User: The target is a DUF2267 domain-containing protein from Streptomyces, possibly a single domain of it.

Target sequence: MRQKALAEEARVQAAKLAKVADAVRGALKKAAREQSTSSWATLRRRLGSALPRLSADEQIEVLYQVDRNTSPDEPLLSTLLPVNDPGIAPAFRKAAARLGVDLPDDPGDLRDALDADVQRLHDLWRHR

Starting nanobody, numbered sequentially: QVQLVESGGGLVQAGGSLRLSCAASGSISSIKWMGWYRQAPGKQRDFLAVIYSNGIIRYADSVKGRFTISRDNAKNTAYLQMNSLKVEDTAVYYCAAISSTSFRADYWGQGTQVTVSS

Modelled complex:
Amino acid sequence: MRQKALAEEARVQAAKLAKVADAVRGALKKAAREQSTSSWATLRRRLGSALPRLSADEQIEVLYQVDRNTSPDEPLLSTLLPVNDPGIAPAFRKAAARLGVDLPDDPGDLRDALDADVQRLHDLWRHR
Amino acid sequence: QVQLVESGGGLVQAGGSLRLSCAASGSISSIKWMGWYRQAPGKQRDFLAVIYSNGIIRYADSVKGRFTISRDNAKNTAYLQMNSLKVEDTAVYYCAAISSTSFRADYWGQGTQVTVSS
């Protein structure tokens, strides 16, 4: 009984994070279509209870889930966050690493790469 | 500079299996990832699976659990094992690779037809 209850709790938590990721993905698609960027604070304000307070590990998992189906020949949608929100950059780096995306270590090089990806995202989502 | 050659497509009954191969040649030391896509008539090209040079693998949700990507480093060949095939898996399957920091795939194979009959 305890083992079944723990498995059910894990399944409920995974479903919760998947729903959170869906909400975040939708908000980031909207930002991409609007040719804008976002921040974690903006997402929390706009999404309300759909984006609850998360641990650092949960934040990484949500960002990973936002892009786990993103084609490897397209920029990560989650790139719209660290370009405007340096506080999310550590979680973004860890999620990107799990997705197989190499990011520059140098902060200036990283900024340049993020700016280029934002432009590519804006171009891509102009027609979606 | 990189050439990609797919093989292994064909006609198969629903529930069956196929293994696709993608052999890479040329300037292969620069390849960052190899991946599989498919395109059904009248539809956009869909991402299916990718394997990165650092060993990370990702699958699209539509094929996770049924398809397996792998590579043979000695042969510079990526494989797509497709199990439990469905009629909706019917498409032209493409291998793709990238050799730069560009997010667009630099190289595409010519494609191999997979037809799943009921």

Expert: All structures and binding effects here come from computation, so they are plausible guesses rather than measurements.

User: The first candidate is Ala105Lys, in the binder's CDR3. The alanine grazes target Asp73. What happens?

Expert: Predicted affinity falls sharply, with no reliable pose. Lysine might be expected to pair with aspartate, but perhaps the long side chain lacks room. The starting design remains the parent.

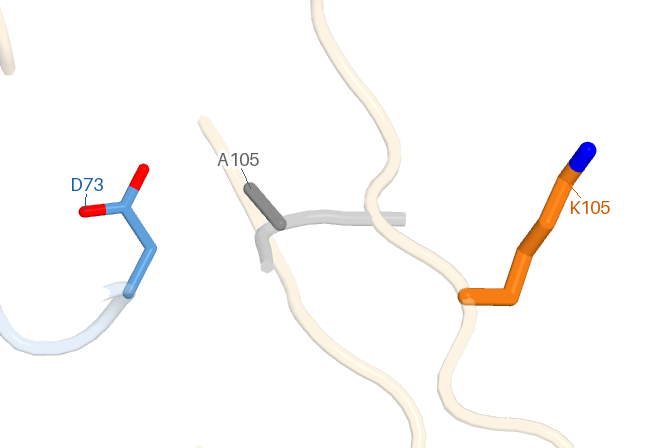
Ala105Lys overlaid on the parent's pose near target Asp73, with the old side chain gray, the new one orange and target residues blue. Only one of the repeated predictions is pictured each time, with dashes for its possible hydrogen bonds; the description keeps to bonds found in a majority of the models.

User: What about Val50Ile with Ile56Ser in CDR2? The valine rests on target Pro72, the isoleucine on target Gly100.

Expert: The calculation strongly disfavors the pair and finds no convincing complex. Isoleucine may crowd the proline, or serine may give up useful nonpolar cover. Neither edit is kept.

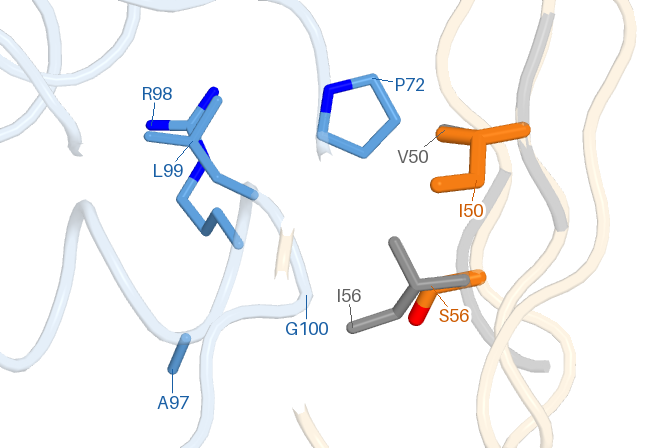
Val50Ile and Ile56Ser on the parent's pose, with target Pro72 and Ala97 to Gly100.

User: Next come Tyr59Arg in CDR2 and Phe103Tyr in CDR3. The tyrosine brushes target Arg68 and Asn69, and the phenylalanine brushes target Arg120.

Expert: This is a large predicted loss, with no dependable pose, so the parent stays. A new positive charge near target Arg68 could be repelled, though the two edits cannot be separated here.

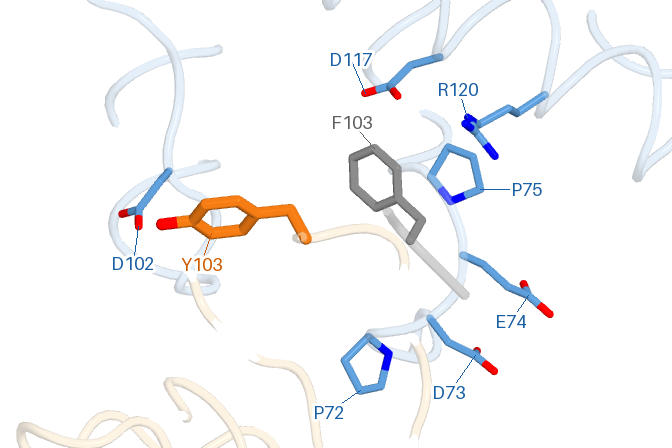
Phe103Tyr on the parent's pose, near target Pro72 to Pro75 and Arg120.

User: And Ile56Trp with Arg58Lys, both in CDR2? Ile56 covers target Gly100. Arg58 hydrogen-bonds to the backbone of target Arg68, Thr70 and Leu99, and leans on Leu99.

Expert: Predicted affinity is far lower, and the pair is dropped. The placement is uncertain. Lysine keeps the charge but probably cannot bridge backbone carbonyls as arginine's broad guanidinium group does. Tryptophan may also be too bulky.

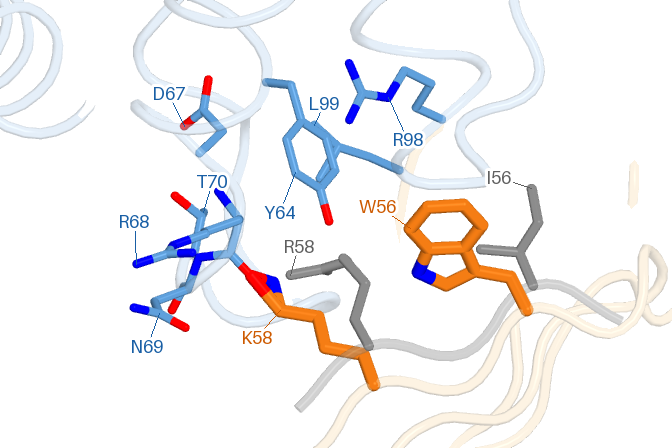
Arg58Lys and Ile56Trp, with target Asp67 to Thr70, Arg98 and Leu99.

User: How does Trp33Met fare? This CDR1 tryptophan lies against target Pro72 and Asp73.

Expert: Predicted affinity falls, so tryptophan stays. Methionine keeps the Pro72 contact but loses Asp73. Binder Ile56 gains contact with target Arg98, and binder Arg58 bonds to the backbone of target Asp67, without making up the difference. A broad ring probably covers this loop better than a flexible chain.

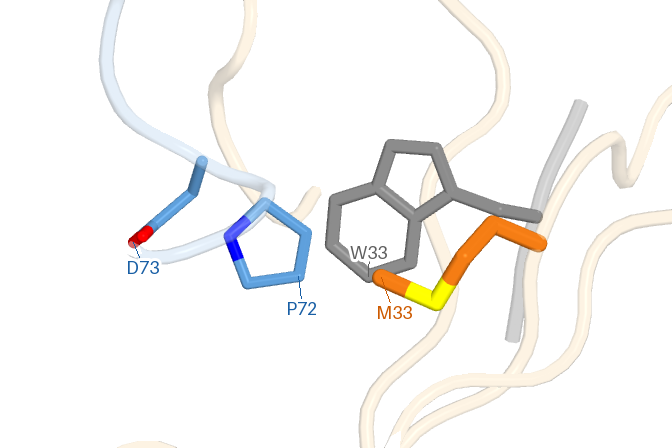
Trp33Met beside target Pro72 and Asp73.

User: What of Phe103Tyr with Arg104Pro in CDR3? The old residues only skim target Arg120 and Asp73, respectively.

Expert: The pair is predicted to boost binding and becomes the parent. Tyr103 settles against target Asp73, Glu74 and Arg120, Pro104 still skims Asp73, and binder Arg58 adds packing with target Arg68. Tyrosine's hydroxyl may suit this charged patch, and proline may stiffen CDR3, but neither edit is isolated.

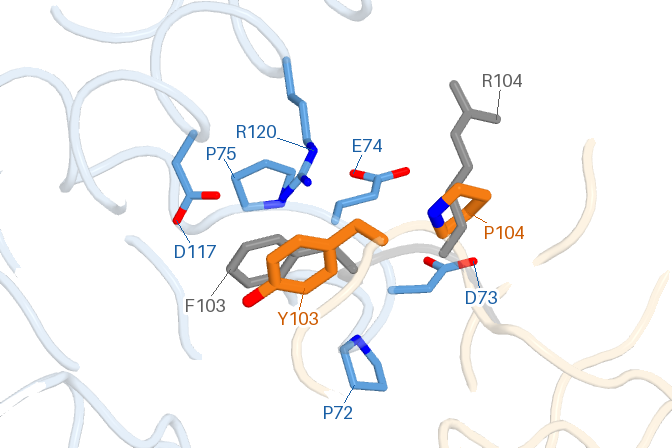
Phe103Tyr and Arg104Pro, with target Pro72 to Pro75, Asp117 and Arg120.

User: Now Ile56Tyr with Tyr103Leu. Ile56 sits on target Gly100, and Tyr103 on target Asp73, Glu74 and Arg120.

Expert: Predicted affinity drops steeply and no clear pose emerges, so both are discarded. A ring may fit poorly at 56, or a purely nonpolar leucine may be ill suited to charged neighbors.

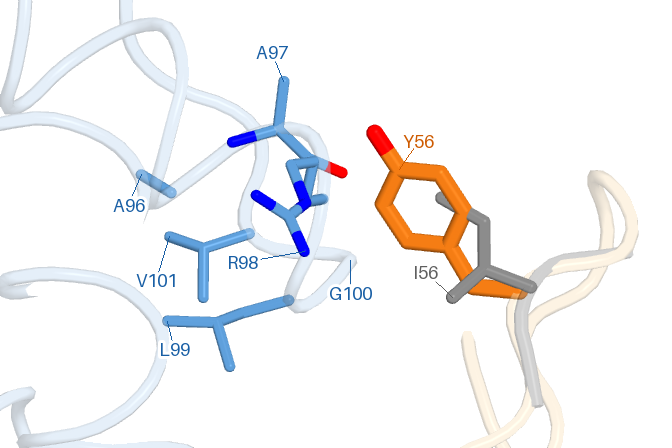
Ile56Tyr on the parent's pose, beside target Ala96 to Val101.

User: What if Arg58Lys accompanies Tyr59Arg? Arg58 makes its backbone bonds and packs against target Arg68 and Leu99, while Tyr59 lightly touches target Arg68 and Asn69.

Expert: They are heavily disfavored by the calculation, and the parent stands. With no trustworthy pose, either earlier suspicion could apply: weakened backbone bonding or repulsion from target Arg68.

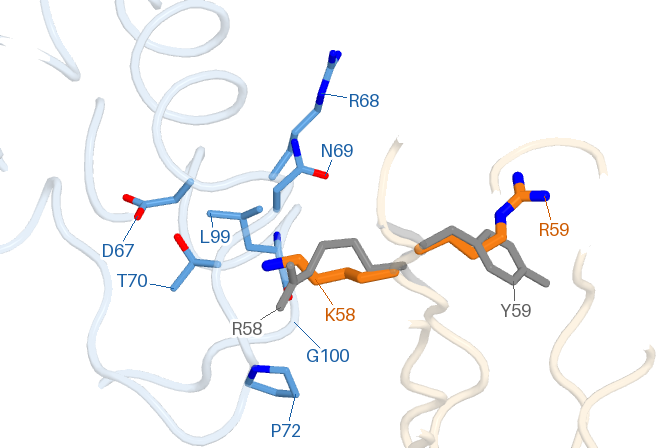
Arg58Lys and Tyr59Arg on the parent's pose, with target Asp67 to Thr70 and Leu99.

User: Take Trp33Ile with Asn54Arg. Trp33 covers target Pro72 and Asp73, while Asn54, in CDR2, has no lasting contact.

Expert: These are predicted to diminish binding greatly and are not kept. No firm pose results. Losing the ring is a plausible cause, given the methionine result, though the arginine may contribute.

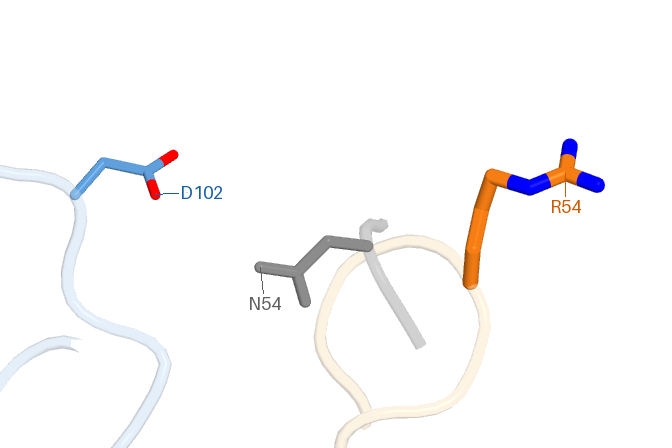
Asn54Arg on the parent's pose, near target Asp102.

User: And Trp33Phe with Arg58Phe? They replace the ring over target Pro72 and Asp73 and the arginine bonded to the target's backbone.

Expert: Predicted affinity is much lower, with no credible complex, and the parent is unchanged. Phenylalanine's side chain cannot donate hydrogen bonds at 58, which may be enough, so this says little about a smaller ring at 33.

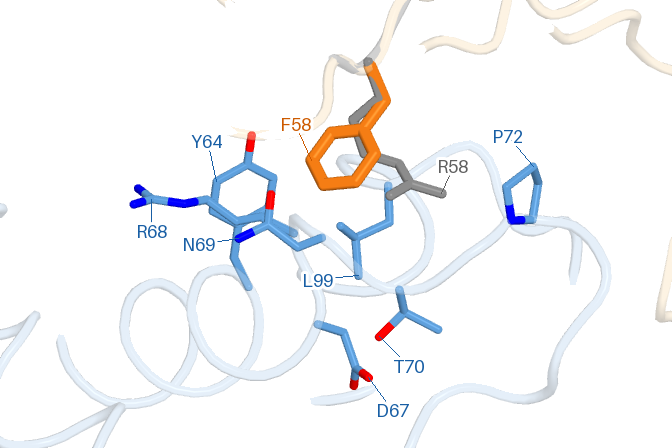
Arg58Phe on the parent's pose, with target Asp67 to Thr70, Pro72 and Leu99.

User: What does Ile98Ser do? This binder residue in CDR3 makes no persistent contact with the target.

Expert: It brings a large predicted gain and joins the parent. Serine makes no steady contact either, but the backbone of binder Ala105 now hydrogen-bonds to target Asp73. Some packing disappears: binder Trp33 with target Asp73, binder Arg58 with target Arg68, and binder Tyr103 with target Arg120. The contacts hardly explain so large a change; the smaller residue may let CDR3 settle differently.

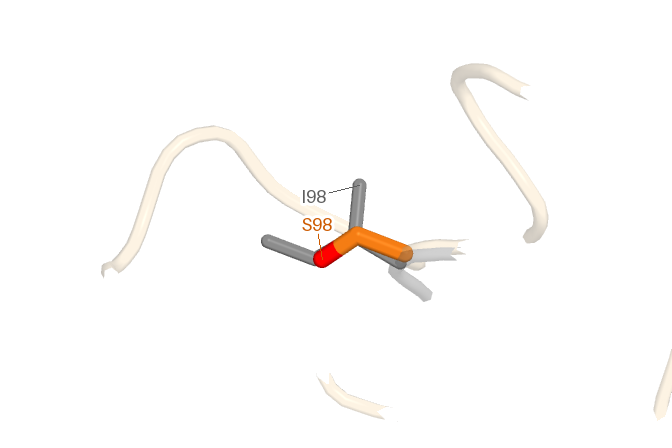
Ile98Ser, with no target residue near enough to draw.

User: How about Arg58Phe alone? The arginine still bonds to the backbone of target Arg68, Thr70 and Leu99.

Expert: Predicted affinity plunges, leaving no reliable pose, so arginine stays. This time the edit is isolated, supporting the idea that those hydrogen bonds anchor the binder.

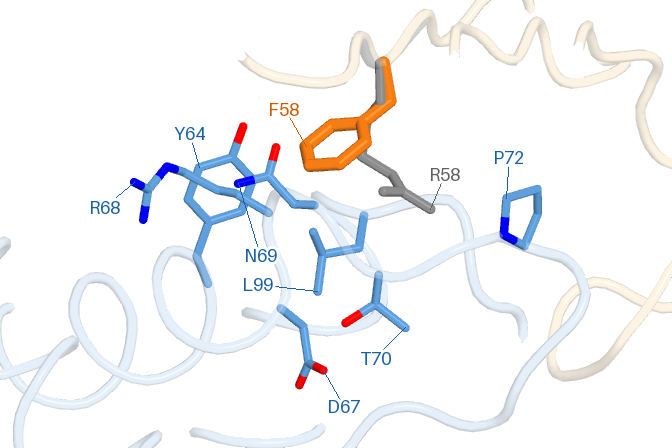
Arg58Phe on the parent's pose, near target Tyr64, Asp67 to Thr70 and Leu99.

User: Consider Arg58Trp with Tyr103Leu. Arg58 holds the same backbone, and Tyr103 now lies against target Asp73, Glu74, Pro75 and Asp117.

Expert: The result is a large predicted loss, and neither is retained. The binder adopts another pose: Trp58 meets target Arg93, Lys94, Ala97 and Asp105, hydrogen-bonding to the last, while Leu103 touches target Arg111. These contacts apparently cannot replace the original anchor.

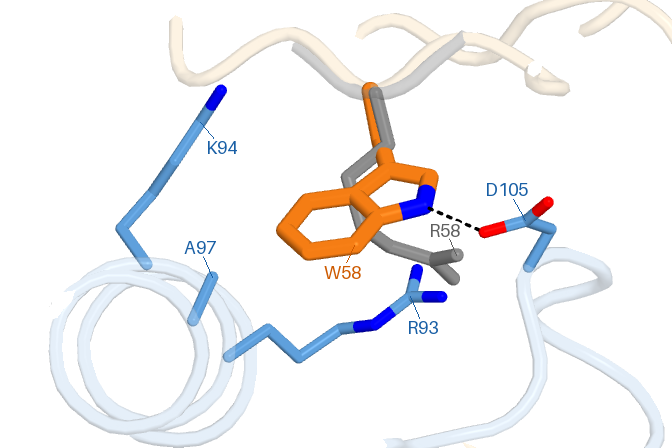
Arg58Trp with the old binder laid onto the new pose, beside target Arg93, Lys94, Ala97 and Asp105.

User: And Tyr52Leu in CDR2? The tyrosine rests on target Gly100.

Expert: It is predicted to diminish binding, so tyrosine remains. Leucine still reaches Gly100, but binder Ile56 shifts from there to target Leu99, and binder Tyr37 loses its packing on target Pro72. Binder Arg58 and Tyr103 regain target Arg68 and Arg120, respectively. A flat ring probably fits better over glycine's exposed backbone.

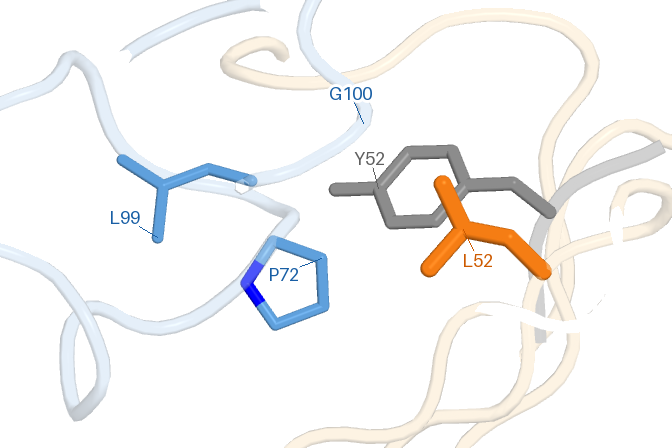
Tyr52Leu, with target Pro72, Leu99 and Gly100.

User: What about Tyr59Ala with Tyr103Thr? Tyr59 grazes target Arg68 and Asn69, and Tyr103 contacts target Asp73, Glu74, Pro75 and Asp117.

Expert: Predicted affinity rises, making this the parent. Both new residues touch only lightly, Ala59 at target Asn69 and Thr103 at target Pro72, Asp73, Glu74 and Arg120. Binder Trp33 regains target Asp73, and binder Tyr52 packs against target Leu99 and bonds to its backbone. Binder Tyr37 loses its packing on target Pro72, and binder Ala105 its bond to target Asp73. Less bulk may let neighbors seat better, though the credit cannot be divided.

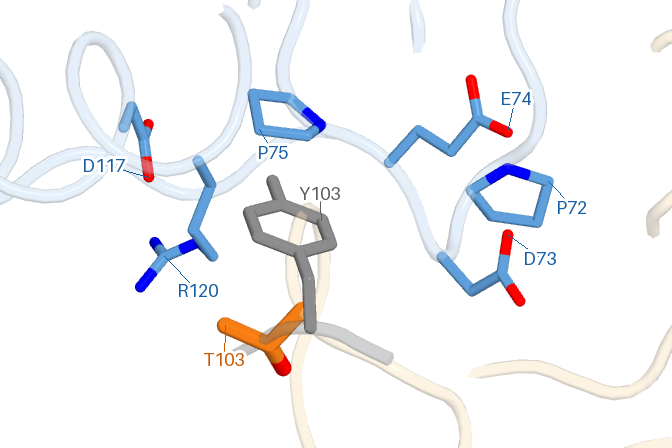
Tyr103Thr, with target Pro72 to Pro75, Asp117 and Arg120.

User: Then Lys32Met with Arg58Glu? Lys32, in CDR1, forms a salt bridge with target Asp102, and Arg58 keeps its backbone bonds.

Expert: The calculation strongly disfavors them and yields no settled pose, so the parent stays. Methionine cannot form the salt bridge, and glutamate would likely repel the carbonyls that arginine binds.

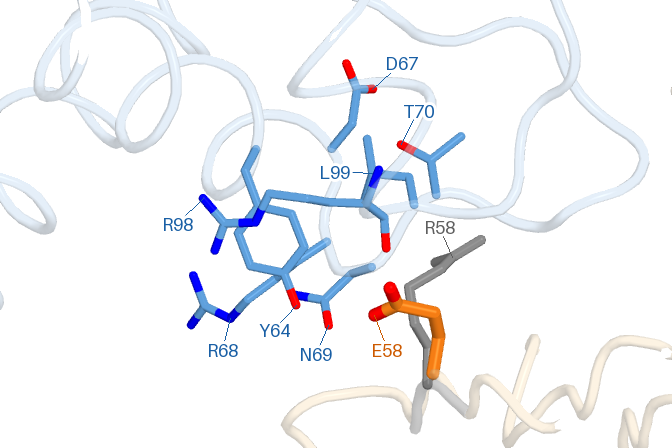
Arg58Glu on the parent's pose, with target Asp67 to Thr70, Arg98 and Leu99.

User: Which design comes out best, and what does this target want?

Expert: The best carries Tyr59Ala, Ile98Ser, Phe103Thr and Arg104Pro. Its predicted affinity is far higher than at the start, and its interface is modelled confidently.

Final sequence: QVQLVESGGGLVQAGGSLRLSCAASGSISSIKWMGWYRQAPGKQRDFLAVIYSNGIIRAADSVKGRFTISRDNAKNTAYLQMNSLKVEDTAVYYCAASSSTSTPADYWGQGTQVTVSS

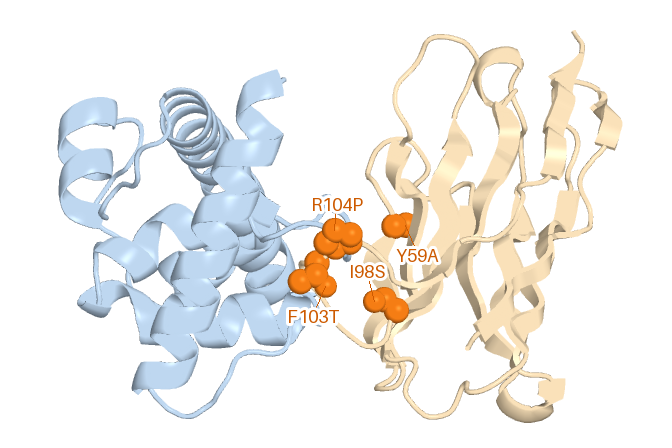
The final complex, with the target pale blue, the binder pale orange and the changed side chains as orange spheres.

The predictions favor a binder that grips two target loops, Arg68 to Glu74 and the turn from Leu99 to Asp102. Arginine at binder position 58 links them through backbone hydrogen bonds, and every candidate replacing it suffers a large predicted loss. Broad rings are favored at binder Trp33, over target Pro72 and Asp73, and at binder Tyr52, over target Leu99 and Gly100. Binder Val50 and Ile56 supply compact nonpolar packing, though they are edited only in pairs.

The framework contributes too, although it is never edited: its Phe47 covers target Asn69 to Pro72, its Tyr37 bonds to target Ser71, and its Asp61 and Arg45 pair with target Arg68 and Asp73. Binder Lys32 adds a salt bridge to target Asp102.

In CDR3, the calculation favors serine at 98 and, as parts of paired edits, threonine at 103 and proline at 104. In the final model, binder Thr101 bonds to the backbone of target Asp102, and binder Ser102 to target Pro72 and Arg120. The predictions argue against lysine at 105, methionine at 33, leucine at 52 and, less certainly, arginine at 59, leucine at 103 or large rings at 56.